Scientist: The site on this bacterial cysteine-rich CPCC domain-containing protein mixes greasy side chains with positively charged ones, spread over helix and loops. How can a nanobody cover the nonpolar surface while accommodating the charges?

The target sequence is: MKYTCPCCGYKTLEEEPPGTFDICSICFWEDDNVQFDDPDYEGGANEESLRQYQKAFLMRHVNQKLPDNNERDPNWIPLFEK

The starting nanobody is: EVQLVESGGGLVQPGGSLRLSCTASGMDFWIIMMGWYRQAPGNQRELAATISIDGSTDYADSVKGRFTISRDKNTVYLQMNSLKPEDTAVYYCHLNALDRTLEAHEYWGQGTQVTVSS

Predicted structure:
Amino acid sequence: MKYTCPCCGYKTLEEEPPGTFDICSICFWEDDNVQFDDPDYEGGANEESLRQYQKAFLMRHVNQKLPDNNERDPNWIPLFEK
Amino acid sequence: EVQLVESGGGLVQPGGSLRLSCTASGMDFWIIMMGWYRQAPGNQRELAATISIDGSTDYADSVKGRFTISRDKNTVYLQMNSLKPEDTAVYYCHLNALDRTLEAHEYWGQGTQVTVSS
Repeated sequence: MKYTCPCCGYKTLEEEPPGTFDICSICFWEDDNVQFDDPDYEGGANEESLRQYQKAFLMRHVNQKLPDNNERDPNWIPLFEK
Repeated sequence: EVQLVESGGGLVQPGGSLRLSCTASGMDFWIIMMGWYRQAPGNQRELAATISIDGSTDYADSVKGRFTISRDKNTVYLQMNSLKPEDTAVYYCHLNALDRTLEAHEYWGQGTQVTVSS
């Protein structure tokens, strides 16, 4: 069973986030609990914040097809604009 | 139901300025990119400017340095300075969005006329 990546909503993580340090195979977000708890925190396990990383993912997804061999969490939604 | 409401067009003399605005409403999803395309009589519709969700911008070479695109949530603005007769066209608001199932959608405004004439 795989768990939902907080950044992209695909079920890619081996352990339940946050704080697993698993790396998502779709968007490459590393699960850092500090950045999960503060979505605008830069310079954790990921140089960019969760919100920044998610915006990059959404931009890529609107322009490109991603592999569809991974299950998406239907309850996941992206972060709102602040 | 998604609606794009455009405003700010009109008649202006060469060298003048106009500010276009476009507000998207009725949306239950995320606007990833907004922008302006323009179409002069007898020509194909061409990109003028876009702004992406991360704030990055792209401009046609013909408008660089004269047009400035900006965004505030669901509203996009195009500040057009140093207008030339060649800028005369219908300007269409355009957006790309992702719905809640992450499917991409494209929307177009009705168009607003910009006329630059002495």

Colleague: The structures and outcomes here are all computational predictions, not measurements. Numbering runs sequentially along each chain, without an antibody scheme. At the start, binder Trp30 in CDR1 rests on target Ile77 and Pro78, while binder Ile32 and CDR2 gather around target Met59. CDR3 reaches target His61, Arg72 and Trp76. Each variant carries one binder edit and is compared with the template, the best design so far.

Scientist: What does Met33 to Phe in CDR1 do?

Colleague: Predicted affinity increases. Met33 has no consistent partner, whereas Phe lies against target Met59 and Val62. A broad, rigid ring probably covers this nonpolar patch better than a flexible chain. Binder Trp30 and Ile53 also gain contact with target Phe80, and binder Asp54 with target Lys55. This variant becomes the template.

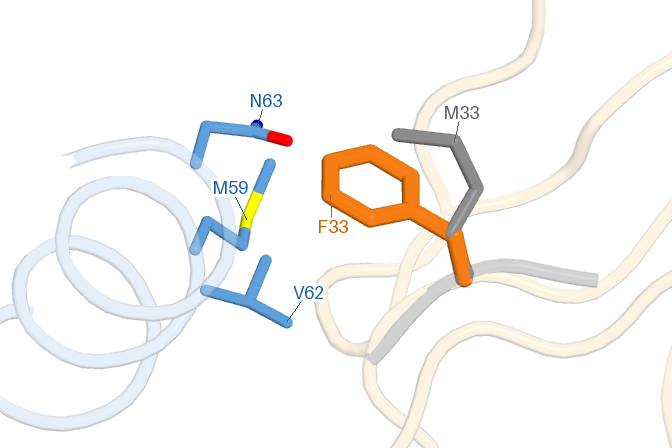
Met33 to Phe near target Met59, Val62 and Asn63, with the old side chain gray, the new one orange and target residues blue. Only one of the repeated predictions is pictured each time, with dashes for its possible hydrogen bonds; the discussion ignores those that don't recur across predictions.

Scientist: How about Ser52 to Ile in CDR2?

Colleague: That variant ranks worse. Ser52 sits against target Met59, but with Ile the complex has no reliable predicted arrangement. A greasy neighbor might seem to suit methionine, yet there may be too little room for a branched one. Ser stays.

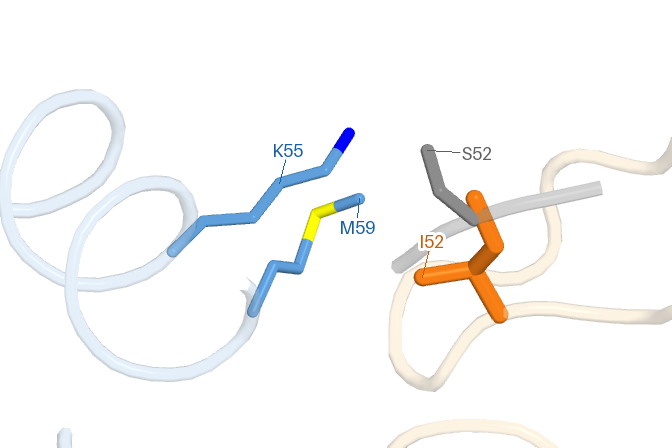
Ser52 to Ile, with target Lys55 and Met59.

Scientist: And Ser56 to Leu, further along that loop?

Colleague: It is predicted to weaken binding. Ser56 only grazes target Met59, and the Leu variant cannot be placed on the target with confidence. So faint an original contact does little to explain the loss. The template keeps Ser.

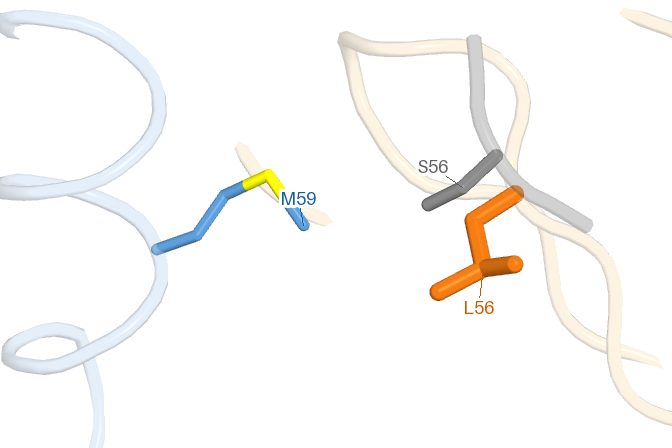
Ser56 to Leu beside target Met59.

Scientist: What happens with Ile32 to Met in CDR1?

Colleague: Predicted affinity decreases, so Ile remains. It nestles among target Leu58, Met59 and Val62, and with Met the binding arrangement becomes uncertain. Both are hydrophobic, which suggests that the compact, branched shape of Ile matters here.

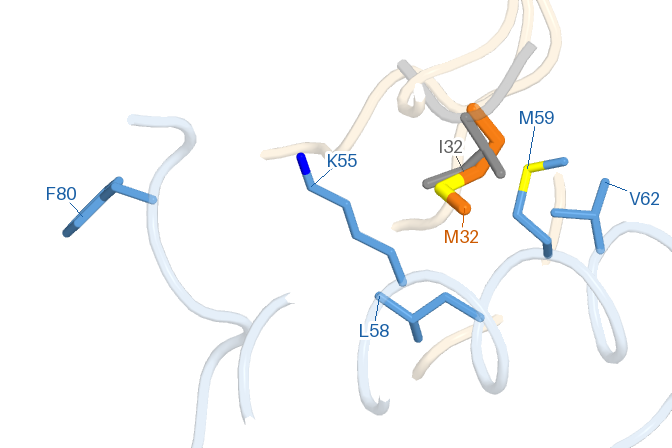
Ile32 to Met among target Lys55, Leu58, Met59, Val62 and Phe80.

Scientist: What about Ile53 to Val in CDR2?

Colleague: This edit is predicted to boost binding, and it enters the template. Val is one carbon smaller but touches the same target residues: Lys55, Met59 and Phe80. The gains appear in CDR1. Binder Asp28 forms a salt bridge with target Lys82, and binder Trp30 meets that lysine and hydrogen-bonds to the backbone of target Phe80. Perhaps the smaller side chain lets the neighboring loop settle closer.

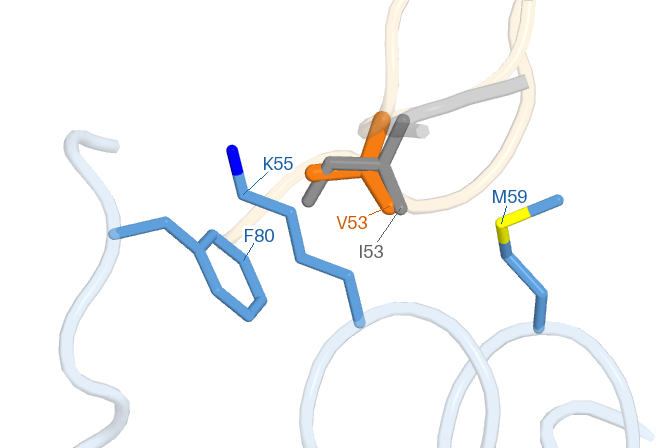
Ile53 to Val, with target Lys55, Met59 and Phe80.

Scientist: How does Thr101 to Asp in CDR3 fare?

Colleague: It ranks worse and is set aside. In the template, Thr101 only brushes target Arg72, and Asp does no more, so the opposite charges yield no salt bridge. Meanwhile, binder Asp28 and Trp30 lose their contacts with target Lys82, and the hydrogen bond from Trp30 to target Phe80 goes too. Those losses may account for the decline.

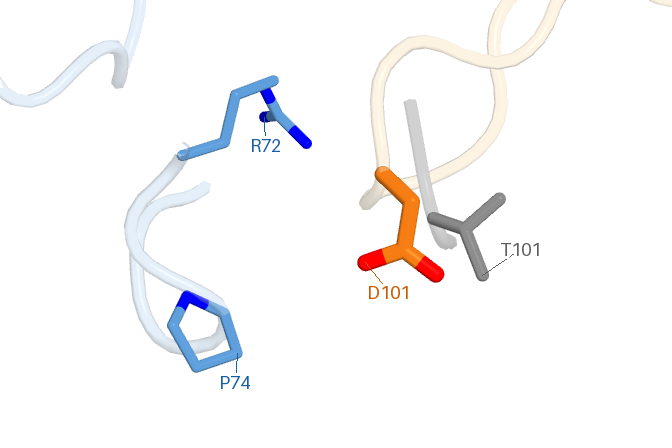
Thr101 to Asp near target Arg72 and Pro74.

Scientist: What if we change Val53 to Leu?

Colleague: Predicted affinity decreases sharply. Leu keeps the contacts with target Lys55, Met59 and Phe80 and adds target Leu58. However, the links from binder Asp28 and Trp30 to target Lys82 disappear, as does the hydrogen bond to the Phe80 backbone. The longer side chain may hold CDR1 away, so touching more of the target locally need not help. Val stays.

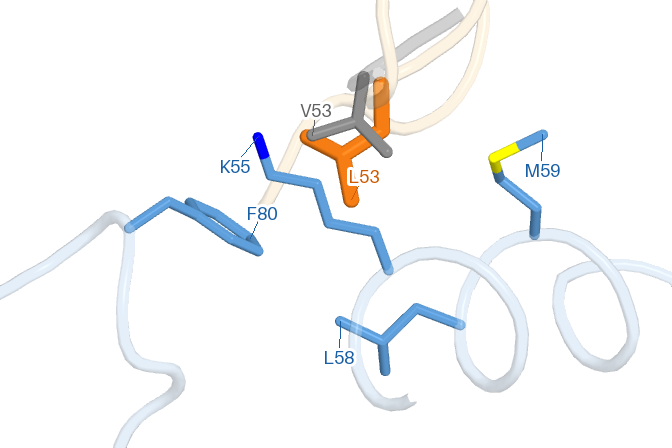
Val53 to Leu among target Lys55, Leu58, Met59 and Phe80.

Scientist: And Ile32 to Leu?

Colleague: That variant ranks far worse, and the template keeps Ile. By now Ile32 touches target Phe80 as well as Leu58, Met59 and Val62, while the Leu variant has no dependable placement. Leu has the same atoms but branches one carbon further out. Together with the Met result, this suggests a preference for branching next to the backbone.

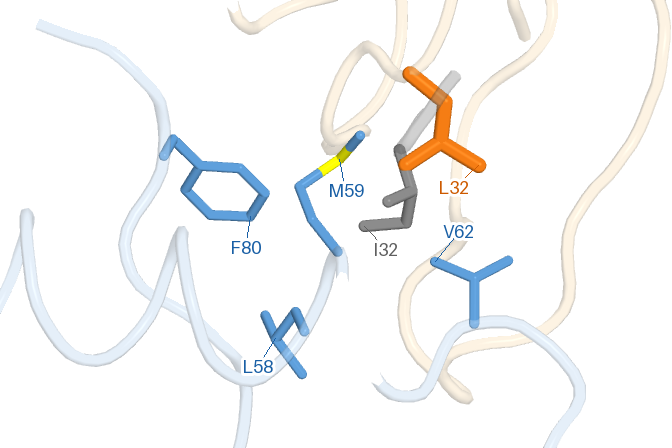
Ile32 to Leu, with target Leu58, Met59, Val62 and Phe80.

Scientist: What does Asn96 to Asp do in CDR3?

Colleague: It is predicted to diminish binding greatly. Asn96 lies against target Val62 and hydrogen-bonds to target Asn63, whereas Asp leaves the modelled complex uncertain. Asp is similar in shape, but it lacks the amide's hydrogen-bond donor and brings a charge beside a nonpolar residue. Either could be costly. Asn is retained.

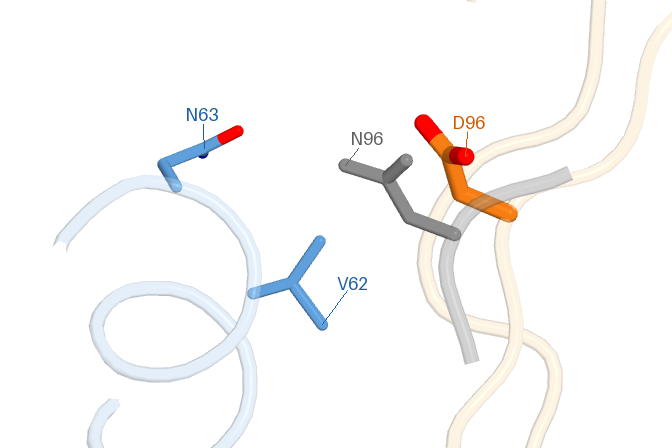
Asn96 to Asp beside target Val62 and Asn63.

Scientist: How about Val53 to Gly?

Colleague: Predicted affinity decreases steeply, so Val stays. Gly has no side chain to offer target Lys55, Met59 and Phe80, and no trustworthy arrangement emerges. It may also loosen the loop. With Val ahead of Ile, Leu and Gly, this position seems to need some nonpolar bulk, but only a little.

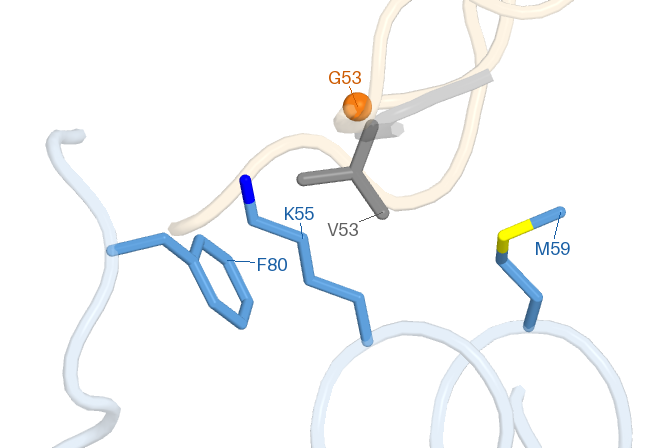
Val53 to Gly, with the variant laid onto the earlier design's pose, near target Lys55, Met59 and Phe80.

Scientist: What comes of Asp54 to Asn, next door in CDR2?

Colleague: The edit is predicted to weaken binding considerably and is dropped. Asp54 rests against target Met59, and with Asn the nanobody's position is in doubt. Since their sizes are alike, the negative charge may matter, perhaps because target Lys55 is nearby. No salt bridge is modelled there, though, so that remains an inference.

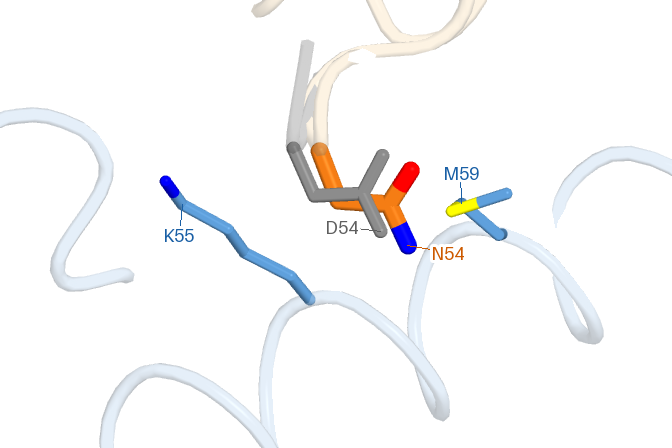
Asp54 to Asn, with target Lys55 and Met59.

Scientist: What about Arg100 to Asp in CDR3?

Colleague: It is predicted to strengthen binding. Arg100 puts a positive charge near target Lys82, which is also positive, whereas Asp forms a salt bridge with it. Binder Asp28 gives up its own bridge to that lysine, and binder Leu102 loses contact with target Arg72. Turning repulsion into attraction apparently outweighs those losses. This variant is the new template.

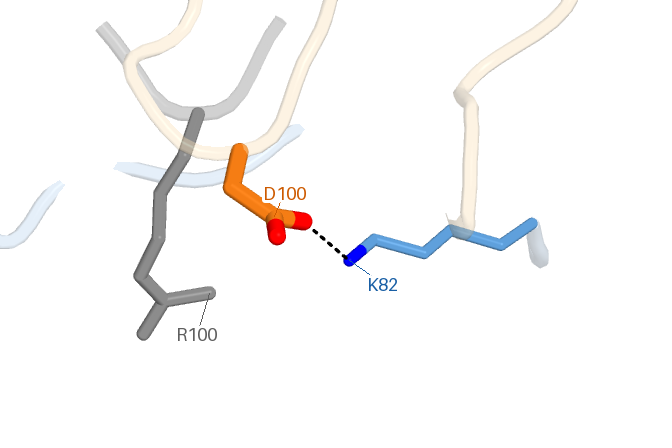
Arg100 to Asp beside target Lys82.

Scientist: How does Phe29 to Tyr in CDR1 compare?

Colleague: Predicted affinity is essentially unchanged. Either ring only skims target Lys82, so the added hydroxyl seems to have little to do. Binder Asp28 gains a salt bridge and a backbone hydrogen bond with that lysine, but these bring no clear advantage. The template keeps Phe.

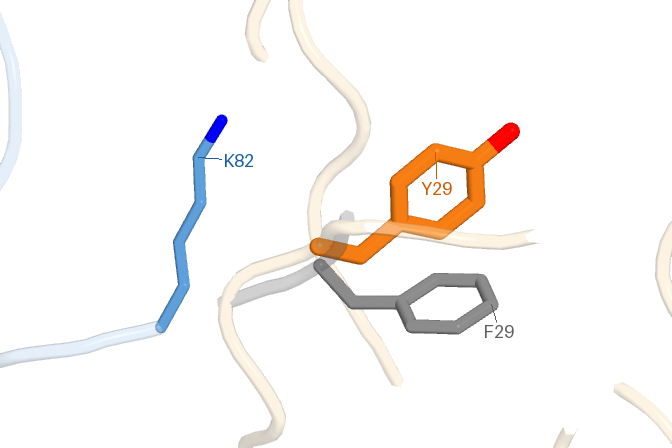
Phe29 to Tyr near target Lys82.

Scientist: And Ser56 to Asp in CDR2?

Colleague: It ranks worse, so Ser remains. The faint contact with target Met59 fades, Asp finds no lasting partner, and binder Asp54 loses touch with target Lys55. Since both Leu and Asp do worse here, the small serine may help by preserving the loop's shape.

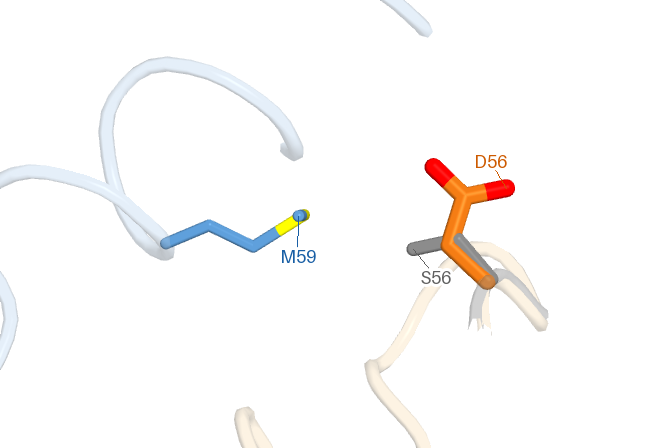
Ser56 to Asp, with target Met59.

Scientist: What happens with Phe33 to Gly?

Colleague: Predicted affinity decreases markedly. The ring covers target Met59 and Val62, while Gly makes no persistent contact. Like the earlier comparison with Met, this suggests that covering that patch is valuable. Phe stays.

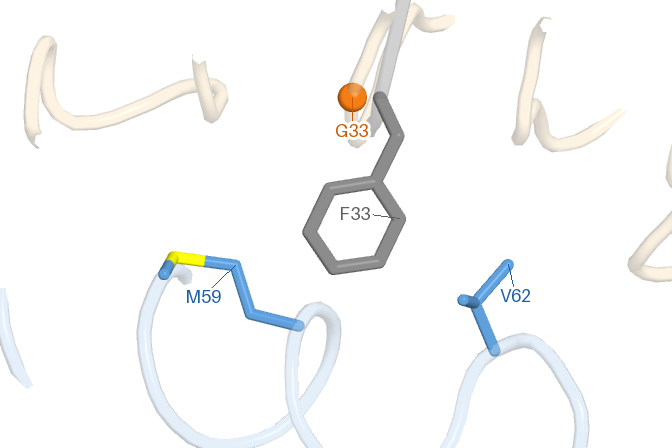
Phe33 to Gly beside target Met59 and Val62.

Scientist: What about Asp54 to Ser?

Colleague: This variant ranks much worse and is not kept. Asp54 touches target Lys55 and Met59 in the current template, but the Ser variant gives no convincing bound arrangement. Both neutral replacements, Asn and Ser, do poorly, which supports a role for the carboxylate, whether in attracting the lysine or in organizing CDR2.

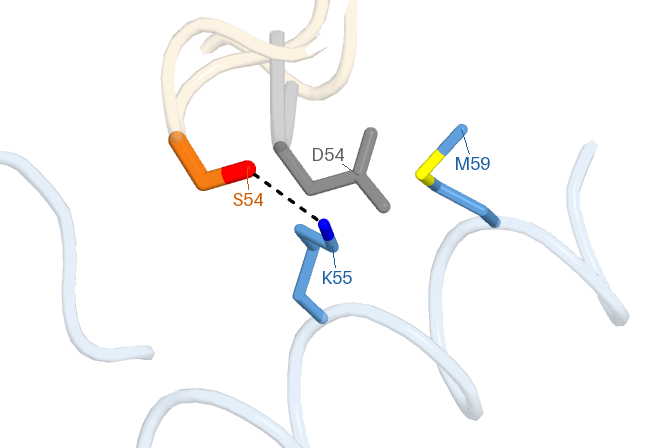
Asp54 to Ser near target Lys55 and Met59.

Scientist: How does Ala104 to Leu in CDR3 fare?

Colleague: It is predicted to diminish binding substantially, so Ala stays. Ala touches target Val62, and Leu extends to target Leu58 and His61 as well. Binder Asp28 regains its salt bridge with target Lys82, binder Leu98 meets target Pro78, and binder Leu102 meets target Arg72. These added contacts do not explain the decline, although the extra bulk might strain the fit.

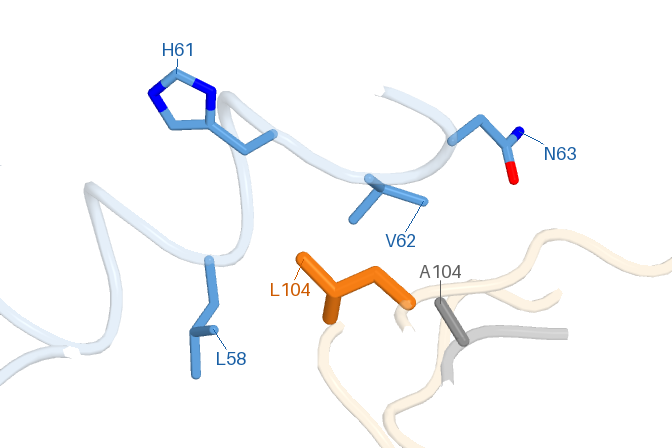
Ala104 to Leu among target Leu58, His61, Val62 and Asn63.

Scientist: Which design comes out best overall?

Colleague: The one combining Met33 to Phe, Ile53 to Val and Arg100 to Asp. It ranks far better than the start, though its predicted interface is only moderately confident and whether it really binds is unknown.

Its sequence is: EVQLVESGGGLVQPGGSLRLSCTASGMDFWIIFMGWYRQAPGNQRELAATISVDGSTDYADSVKGRFTISRDKNTVYLQMNSLKPEDTAVYYCHLNALDDTLEAHEYWGQGTQVTVSS

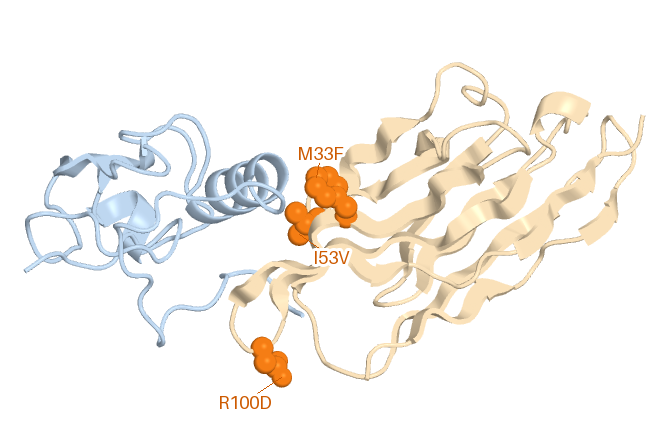
The whole final complex, with the target pale blue, the binder pale orange and the side chains that differ from the start as orange spheres.

Scientist: So what does this target want from a binder?

Colleague: The predictions favor closely fitted nonpolar cover for target Leu58, Met59, Val62 and Phe80. On the binder, that means branched Ile at 32, an aromatic ring at 33 and compact Val at 53. Binder Trp30 and Leu102 carry the interface along the target loop from Trp76 to Lys82, though no variant tests them. Among polar residues, the predictions favor Asp at binder position 100 facing target Lys82, Asp at 54 near target Lys55, and neutral Asn at 96.

They disfavor extra bulk at binder positions 52, 56 and 104, Leu at 32 or 53, and stripping 33 or 53 down to Gly. A positive charge facing target Lys82 is best avoided, as are acids that find no salt-bridge partner at binder positions 56 and 101.